# Antibody Fv variants against a translation elongation factor-like protein

The target was a translation elongation factor-like protein from Chloroflexota, possibly a single domain of it: METYIGVVTHYYNHLGVAVLALSGELKAGDVVHLRGHSTDFYQEARSIEIHHHQVEMGRPGEDIALKVLGPVHEGDKVFLAPEATPTDPAEIDEQWLDEWAR

The starting Fv, numbered sequentially along each chain, was: VH: QVQLQESGPGLVKPSETLSLTCTVSGYSGIGEDAWGWIRQPPGKGLEWIGSINWIGRTVYNPSLKTRVTISVDTSKNQFSLKLSSVTAADTAVYYCARPQVPLLPRPGEEDEFDPIWGQGTMVTVSS VL: QSALTQPPSASGSPGQSVTISCTGTSSDVKNLDYVSWYQQHPGKAPKLMIYEVSYRLSGVPDRFSGSKSGNTASLTVSGLQAEDEADYYCSSDISYDGLVFGGGTKLTVL

Co-folded model of the target and the binder:
């Protein structure tokens, strides 16, 4: 069962980092599902930062930065997926290549 | 203290490939960060050339992307720029940089994550 | 043309305040929450002063401040000093196209 926890509000493609506006709790090490029109993959939340500080947890109402393994887009939804296995990096790379072909 | 140093030929002939290396010292884990190249023609403004992000994928300035290759050699703690088919318009000071990463620094270590630019190296394209 | 527009010059007398604007000119630069400001003295590499609109790096005097309103970010230098004479660049990322710099503003202290 996946729980909606936030939305991508910005993506630094040259850094590989997304900004999320959280509506639910996110802990470092959680598995998240990033999903949108052209985005669909699972990854671990490796690094979470709020206002110059790395934190162990992001809370509802906070904006946080997350290193992401693939391209994401403003408006992509983020879900907690505690029982999911992170997507194979090779499959995420295929989504990246599909994005470039557009 | 982290330092970036550009190296490479200061003179390149038209139609050849401009090749620069940036050596990162005072820092380990170069493959965990993003790295970039910027240039500035004499008397003109800054132009971002491209970057390589923490997963190893590149993003290039659209006006240059057909001629640019950026790569990382983690074993040498270096990253590089190749710009093919150069003309006089490519004459500039070339800077390597660690971009500002305001969203991923460790708490209390703002000075360690300050974006750092190399001193810059002048590359002239001339016959 | 740059997606970020700056006035080519600005000036003020010692002790005055000057504001340099940075305006997004395309739909790709619609959210200026992540604008940075660089200072460049002649012959030197650019130095990052402010990032995320208003956050000063360590060692940057508090007379440098950043703000935004709508699609325009601003750098204000109060209490102008002679050493503030430099070129100033804003920068922002562009969706899928990476990073862009404004054209630069030459600040003259009169």

All structures and binding outcomes reported here were predicted by computation rather than measured.

## The CDR-H3 and CDR-L3 loops

In step 1, heavy Leu103Met and light Ser95Gly were predicted to bind the target better than the starting design did. Leu103 in CDR-H3 had contacted target Ala65, whereas methionine lay along the strand from Asp63 to Ala65, perhaps helped by its longer, flexible side chain. In CDR-L3, Ser95 had made no stable contact, and glycine grazed target Tyr11 and Asn13. Heavy Glu112 and light Asp93 gained hydrogen bonds to target His53 and His14, respectively. Both changes were carried into the parent, the best design so far.

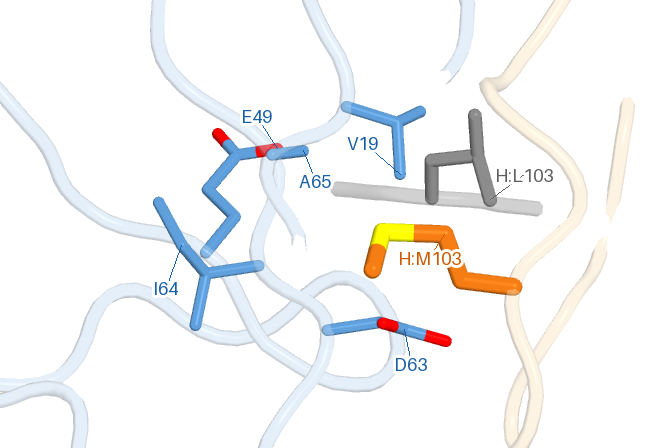
Heavy Leu103Met is shown near target Asp63, Ile64 and Ala65, with the old binder laid onto the new pose, the old side chain gray, the new one orange and target residues blue. Only one of the repeated predictions is pictured each time, with dashes for its possible hydrogen bonds; only those that persist from model to model count as bonds in the text.

With heavy Phe113Trp and light Asp97Leu in place (step 2), predicted binding fell. Phe113 had only brushed target His51, while tryptophan leaned against His52 and hydrogen-bonded to it. Light position 97 had no stable contact in either form. Heavy Glu112 lost its hold on target His53, and heavy Asn53 its hydrogen bond to the Asn13 backbone, so the larger ring may have unsettled other contacts. The pair was discarded.

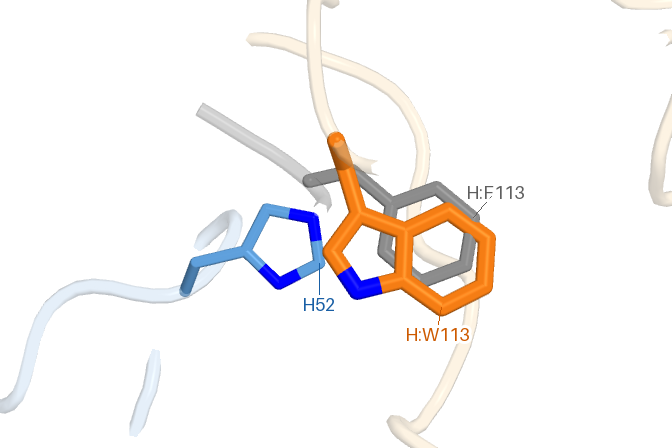
Heavy Phe113Trp is shown beside target His52.

In step 3, heavy Pro99Glu and light Ile94Asp made the binder superior to the parent in predicted binding. Glutamate touched target Leu15, as proline had, and aspartate came lightly against His10, where isoleucine had made no stable contact. Light Gly95 and heavy Arg57 gained hydrogen bonds to the backbones of target Asn13 and Leu69, and light Lys30 formed a salt bridge with Glu74, although light Asp93 lost its bond to His10. Any benefit was probably indirect, through loop shape. This design became the parent.

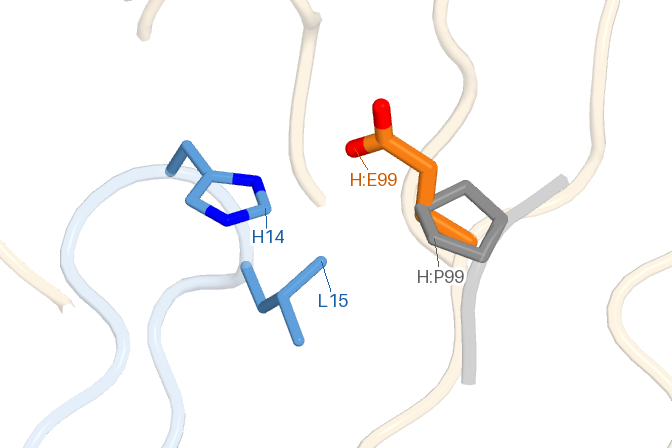
Heavy Pro99Glu is shown with target His14 and Leu15.

Once heavy Leu104Pro and Phe113Tyr were introduced (step 4), the modelled binder was neither tighter nor weaker. Position 104 still hydrogen-bonded to target His51 through its backbone, and tyrosine rested on His52 as phenylalanine had. Heavy Glu32 lost its salt bridge to target Arg46 without evident net cost. The parent was retained.

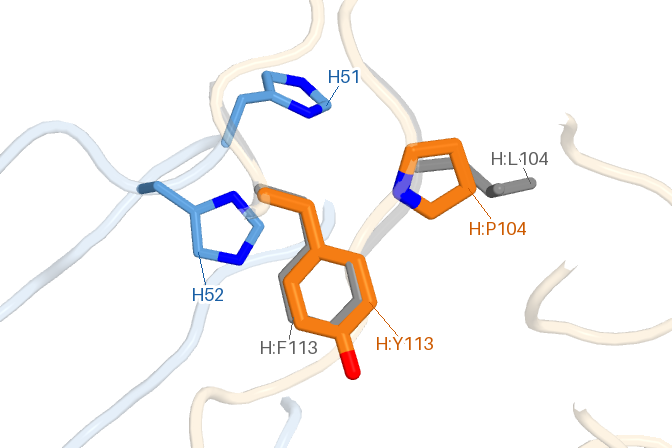
Heavy Leu104Pro and Phe113Tyr are shown with target His51 and His52.

## CDR-H2 and the neighboring CDR3 loops

In step 5, heavy Arg57Phe and Met103Lys sharply lowered predicted binding. Arg57 in CDR-H2 had formed a salt bridge with target Asp93, bonded to the Leu69 backbone and lain against Trp96. Phenylalanine stayed near Asp93 and Trp96 but could supply neither polar interaction. Lys103 left the Asp63 to Ala65 strand for His51, possibly because a charged tip suited that surface poorly. Either change could have been responsible, and neither was kept.

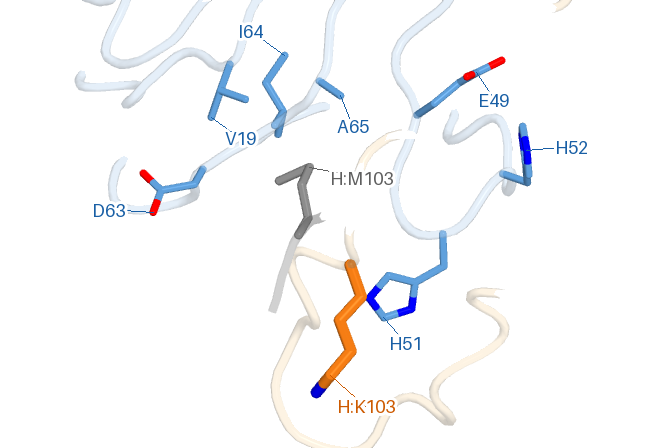
Heavy Met103Lys is shown with target His51, Asp63, Ile64 and Ala65.

Following heavy Glu99Pro and Phe113Tyr (step 6), the target was predicted to be bound far worse than by the parent. Proline still touched target Leu15, and the ring at 113 shifted from His52 to His51, which explained little. Because Tyr113 had been tolerated in step 4, the return to proline was the likelier cause, perhaps through its rigid backbone. Glu99 and Phe113 were retained.

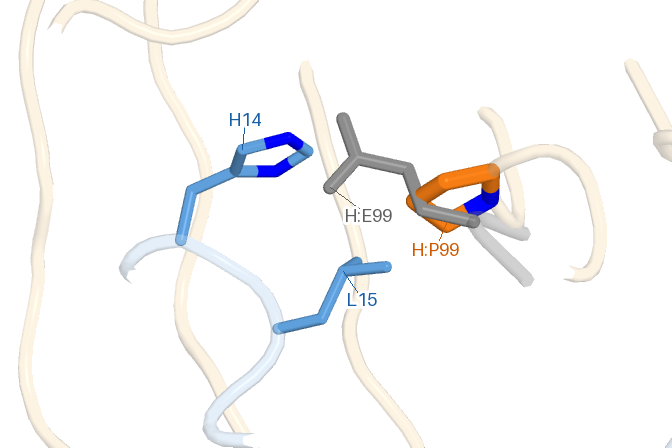
Heavy Glu99Pro is shown with target His14 and Leu15.

With heavy Asn53Phe and light Tyr96Leu in place (step 7), computed binding dropped steeply. Asn53 had hydrogen-bonded to the target Asn13 backbone beside Leu15. Phenylalanine gave up that bond and pressed against His14, Leu15, Gly16 and Trp96, possibly crowding the site. Light Leu96 still reached target Trp100, though without an aromatic ring. Both changes were dropped.

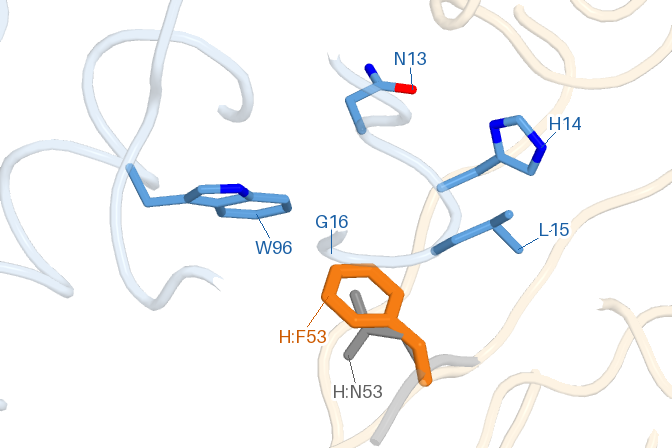
Heavy Asn53Phe is shown among target Asn13, His14, Leu15, Gly16 and Trp96.

In step 8, heavy Leu104Tyr and light Tyr96Phe left predicted binding on par with the parent, which was kept. The backbone bond from heavy 104 to target His51 again survived a different side chain. Light Phe96 preserved the contact with target Trp100, suggesting that the tyrosine hydroxyl was dispensable.

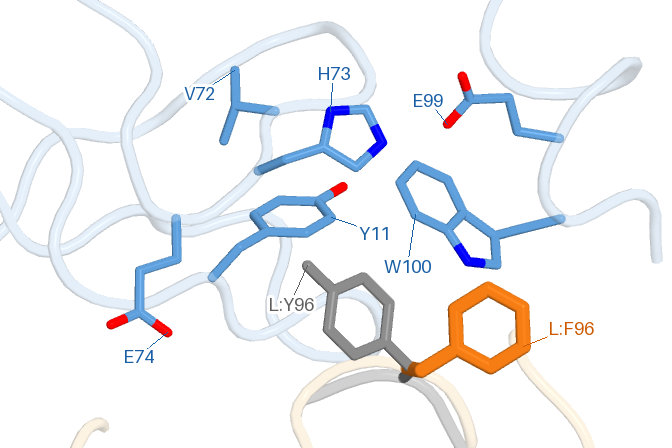
Light Tyr96Phe is shown near target Tyr11, His73 and Trp100.

Once heavy Asn53Ala and Glu112Ile were introduced (step 9), the Fv became a weaker binder in the prediction. Alanine kept the contact with target Leu15 but lost the bond to Asn13. Isoleucine lay against target His52 and His53 but could not hydrogen-bond to His53 as glutamate had. Nonpolar contact apparently did not compensate at one or both sites, and the pair was discarded.

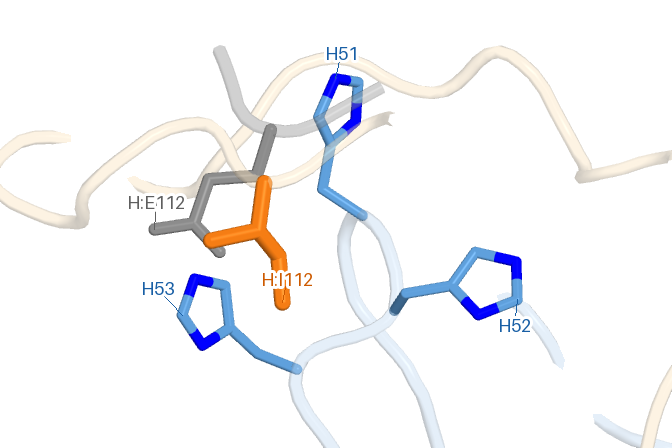
Heavy Glu112Ile is shown with target His51, His52 and His53.

## The light-chain edge and CDR-H3

In step 10, light Lys30Ser and Gly95Phe lowered predicted binding. Serine in CDR-L1 lost the salt bridge to target Glu74. Phe95 kept a backbone bond to target Asn13 and reached Tyr11, His73 and Glu99, but light Tyr96 lost target Trp100 and heavy Asn53 lost its bond to Asn13. The added bulk may have displaced these residues. The parent was unchanged.

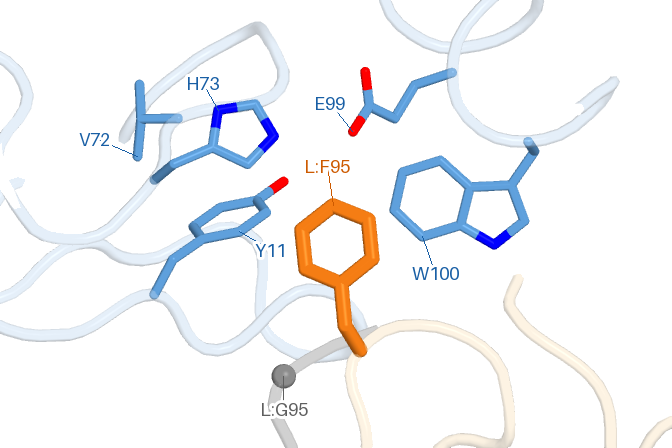
Light Gly95Phe is shown near target Tyr11, His73, Glu99 and Trp100, with the old binder laid onto the new pose.

Following heavy Leu104Phe and light Tyr34Asp (step 11), the target was expected to be bound about as well as by the parent. Heavy 104 again kept its backbone bond to target His51. Light Asp34 only grazed target His10, where tyrosine had rested, so that ring seemed to contribute little. Neither change was adopted.

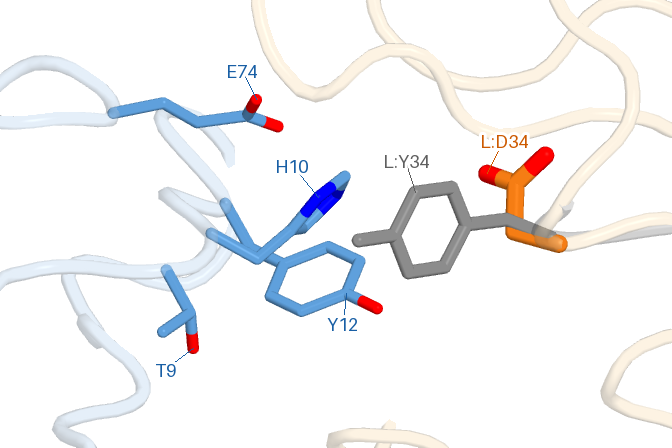
Light Tyr34Asp is shown near target Thr9, His10 and Tyr12.

With heavy Val101Pro and Met103Val in place (step 12), modelled binding stayed level. Proline kept valine's contacts with target Tyr12, Leu15 and Val17 but lost its backbone bond to His52. The shorter Val103 gave up the Asp63 to Ala65 strand and bonded to His51 through its backbone. New hydrogen bonds elsewhere, to target His10, His14 and His51, may have offset these losses. The parent was retained.

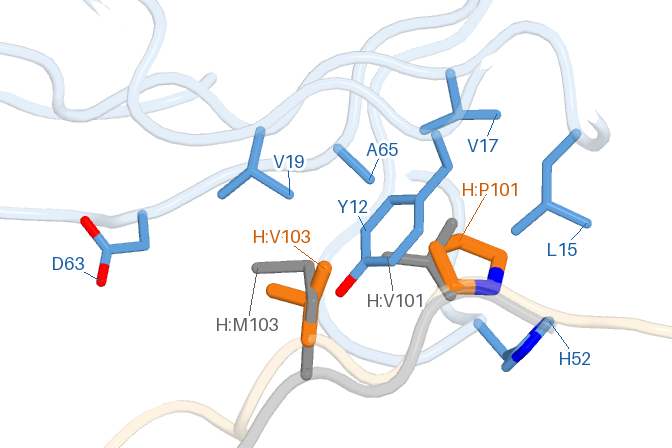
Heavy Val101Pro and Met103Val are shown with target Tyr12, Leu15, Val17, His52, Asp63 and Ala65.

## The CDR1 loops and nearby contacts

In step 13, heavy Glu32Gln and Ile55Lys made the binder comparable to the parent in predicted binding, and they were not adopted. Glutamine in CDR-H1 exchanged the salt bridges with target Arg46 and Lys67 for a side-chain hydrogen bond to Lys67. Lys55 kept isoleucine's contact with target Leu69 and added a salt bridge to Asp93, a possible compensation. Heavy Asn53 and light Gly95 lost their bonds to target Asn13, which suggested that these bonds were not indispensable.

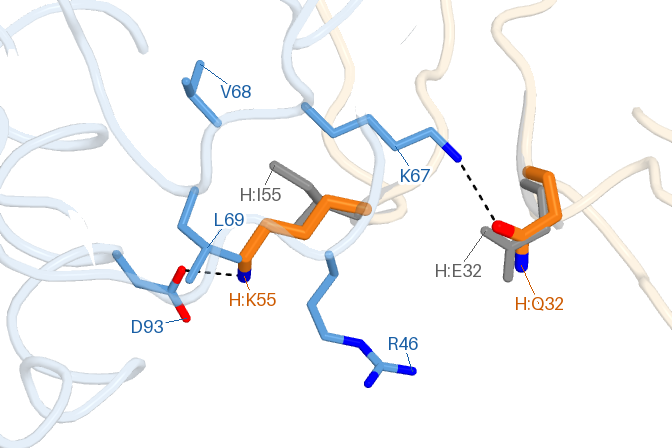
Heavy Glu32Gln and Ile55Lys are shown with target Arg46, Lys67, Leu69 and Asp93.

Once heavy Glu32Trp and Pro105Thr were introduced (step 14), the binder was predicted to be weaker. Tryptophan kept the backbone bond to target Lys67 but, unlike glutamate or glutamine, made no polar side-chain contact with the basic patch, a plausible cause. Heavy 105 only skimmed target His51 in either form. The pair was discarded.

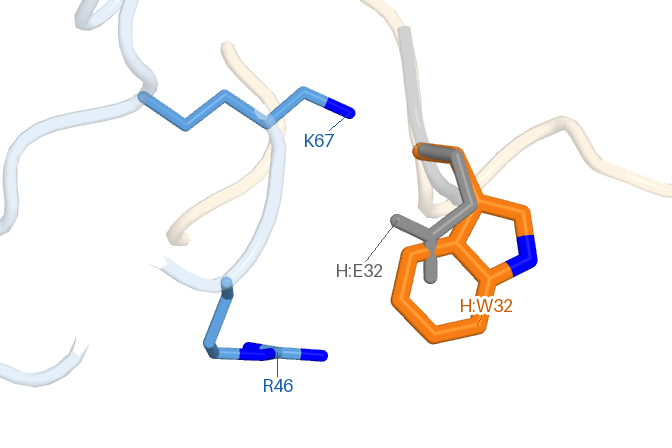
Heavy Glu32Trp is shown with target Arg46 and Lys67.

In step 15, light Lys30Asn and Tyr96Trp kept predicted binding steady. Asparagine lost the salt bridge to target Glu74. Tryptophan kept the Trp100 contact, spread across target Tyr11, Pro71, His73 and Glu99, and bonded to Asn13 through its backbone. The effects may have cancelled, or both may have been small. The parent was retained.

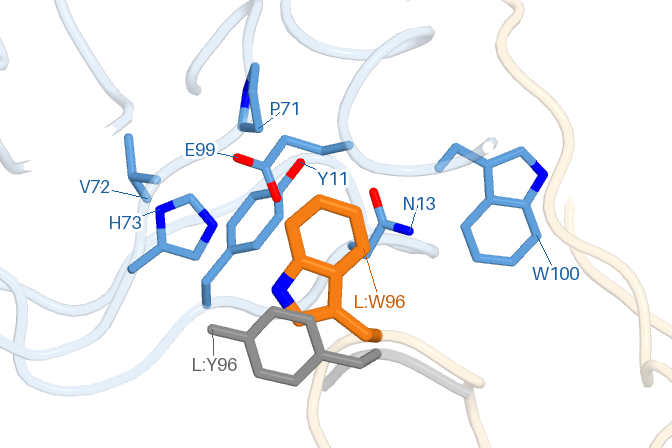
Light Tyr96Trp is shown among target Tyr11, Asn13, Pro71, His73, Glu99 and Trp100.

## The resulting interface

The best design came from step 3 and carried heavy Pro99Glu and Leu103Met with light Ile94Asp and Ser95Gly. It was predicted to bind far better than the start, with moderate confidence in the modelled interface.

Its sequence was: VH: QVQLQESGPGLVKPSETLSLTCTVSGYSGIGEDAWGWIRQPPGKGLEWIGSINWIGRTVYNPSLKTRVTISVDTSKNQFSLKLSSVTAADTAVYYCAREQVPMLPRPGEEDEFDPIWGQGTMVTVSS VL: QSALTQPPSASGSPGQSVTISCTGTSSDVKNLDYVSWYQQHPGKAPKLMIYEVSYRLSGVPDRFSGSKSGNTASLTVSGLQAEDEADYYCSSDDGYDGLVFGGGTKLTVL

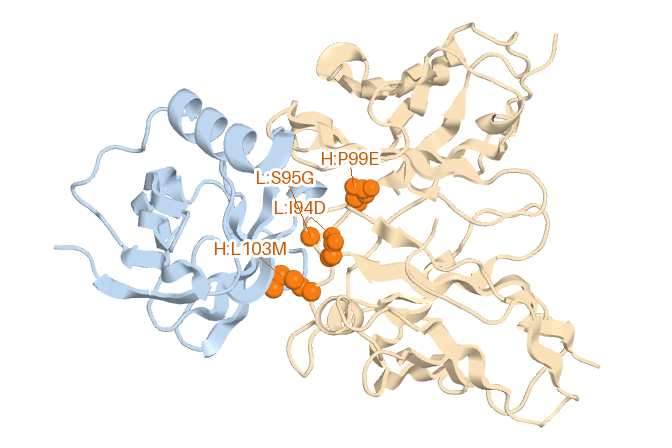
The final complex is shown with the target pale blue, the binder pale orange and side chains that differ from the start as orange spheres.

Because changes came in pairs, preferences at single positions remained inferences. The predictions favored nonpolar contact around target Tyr12, Leu15 and Val17, supplied by valine or proline at heavy 101. They also favored glutamate over proline at heavy 99, methionine or valine over lysine at heavy 103, and a small residue at light 95. Heavy Trp54, never varied, spanned target Gly16, Arg46 and Lys67 to Leu69. Heavy 104 bound target His51 through its backbone and accepted every side chain tried.

Around this center, the predictions favored matched polar partners: heavy Asn53 by target Asn13, heavy Arg57 by Asp93, heavy Glu112 by His53, and glutamate or glutamine at heavy 32 by Lys67. An aromatic residue at light 96 suited target Trp100. They disfavored replacing those polar heavy-chain residues with hydrophobic ones, and placing phenylalanine at light 95 or tryptophan at heavy 113, even where the larger ring touched more of the target.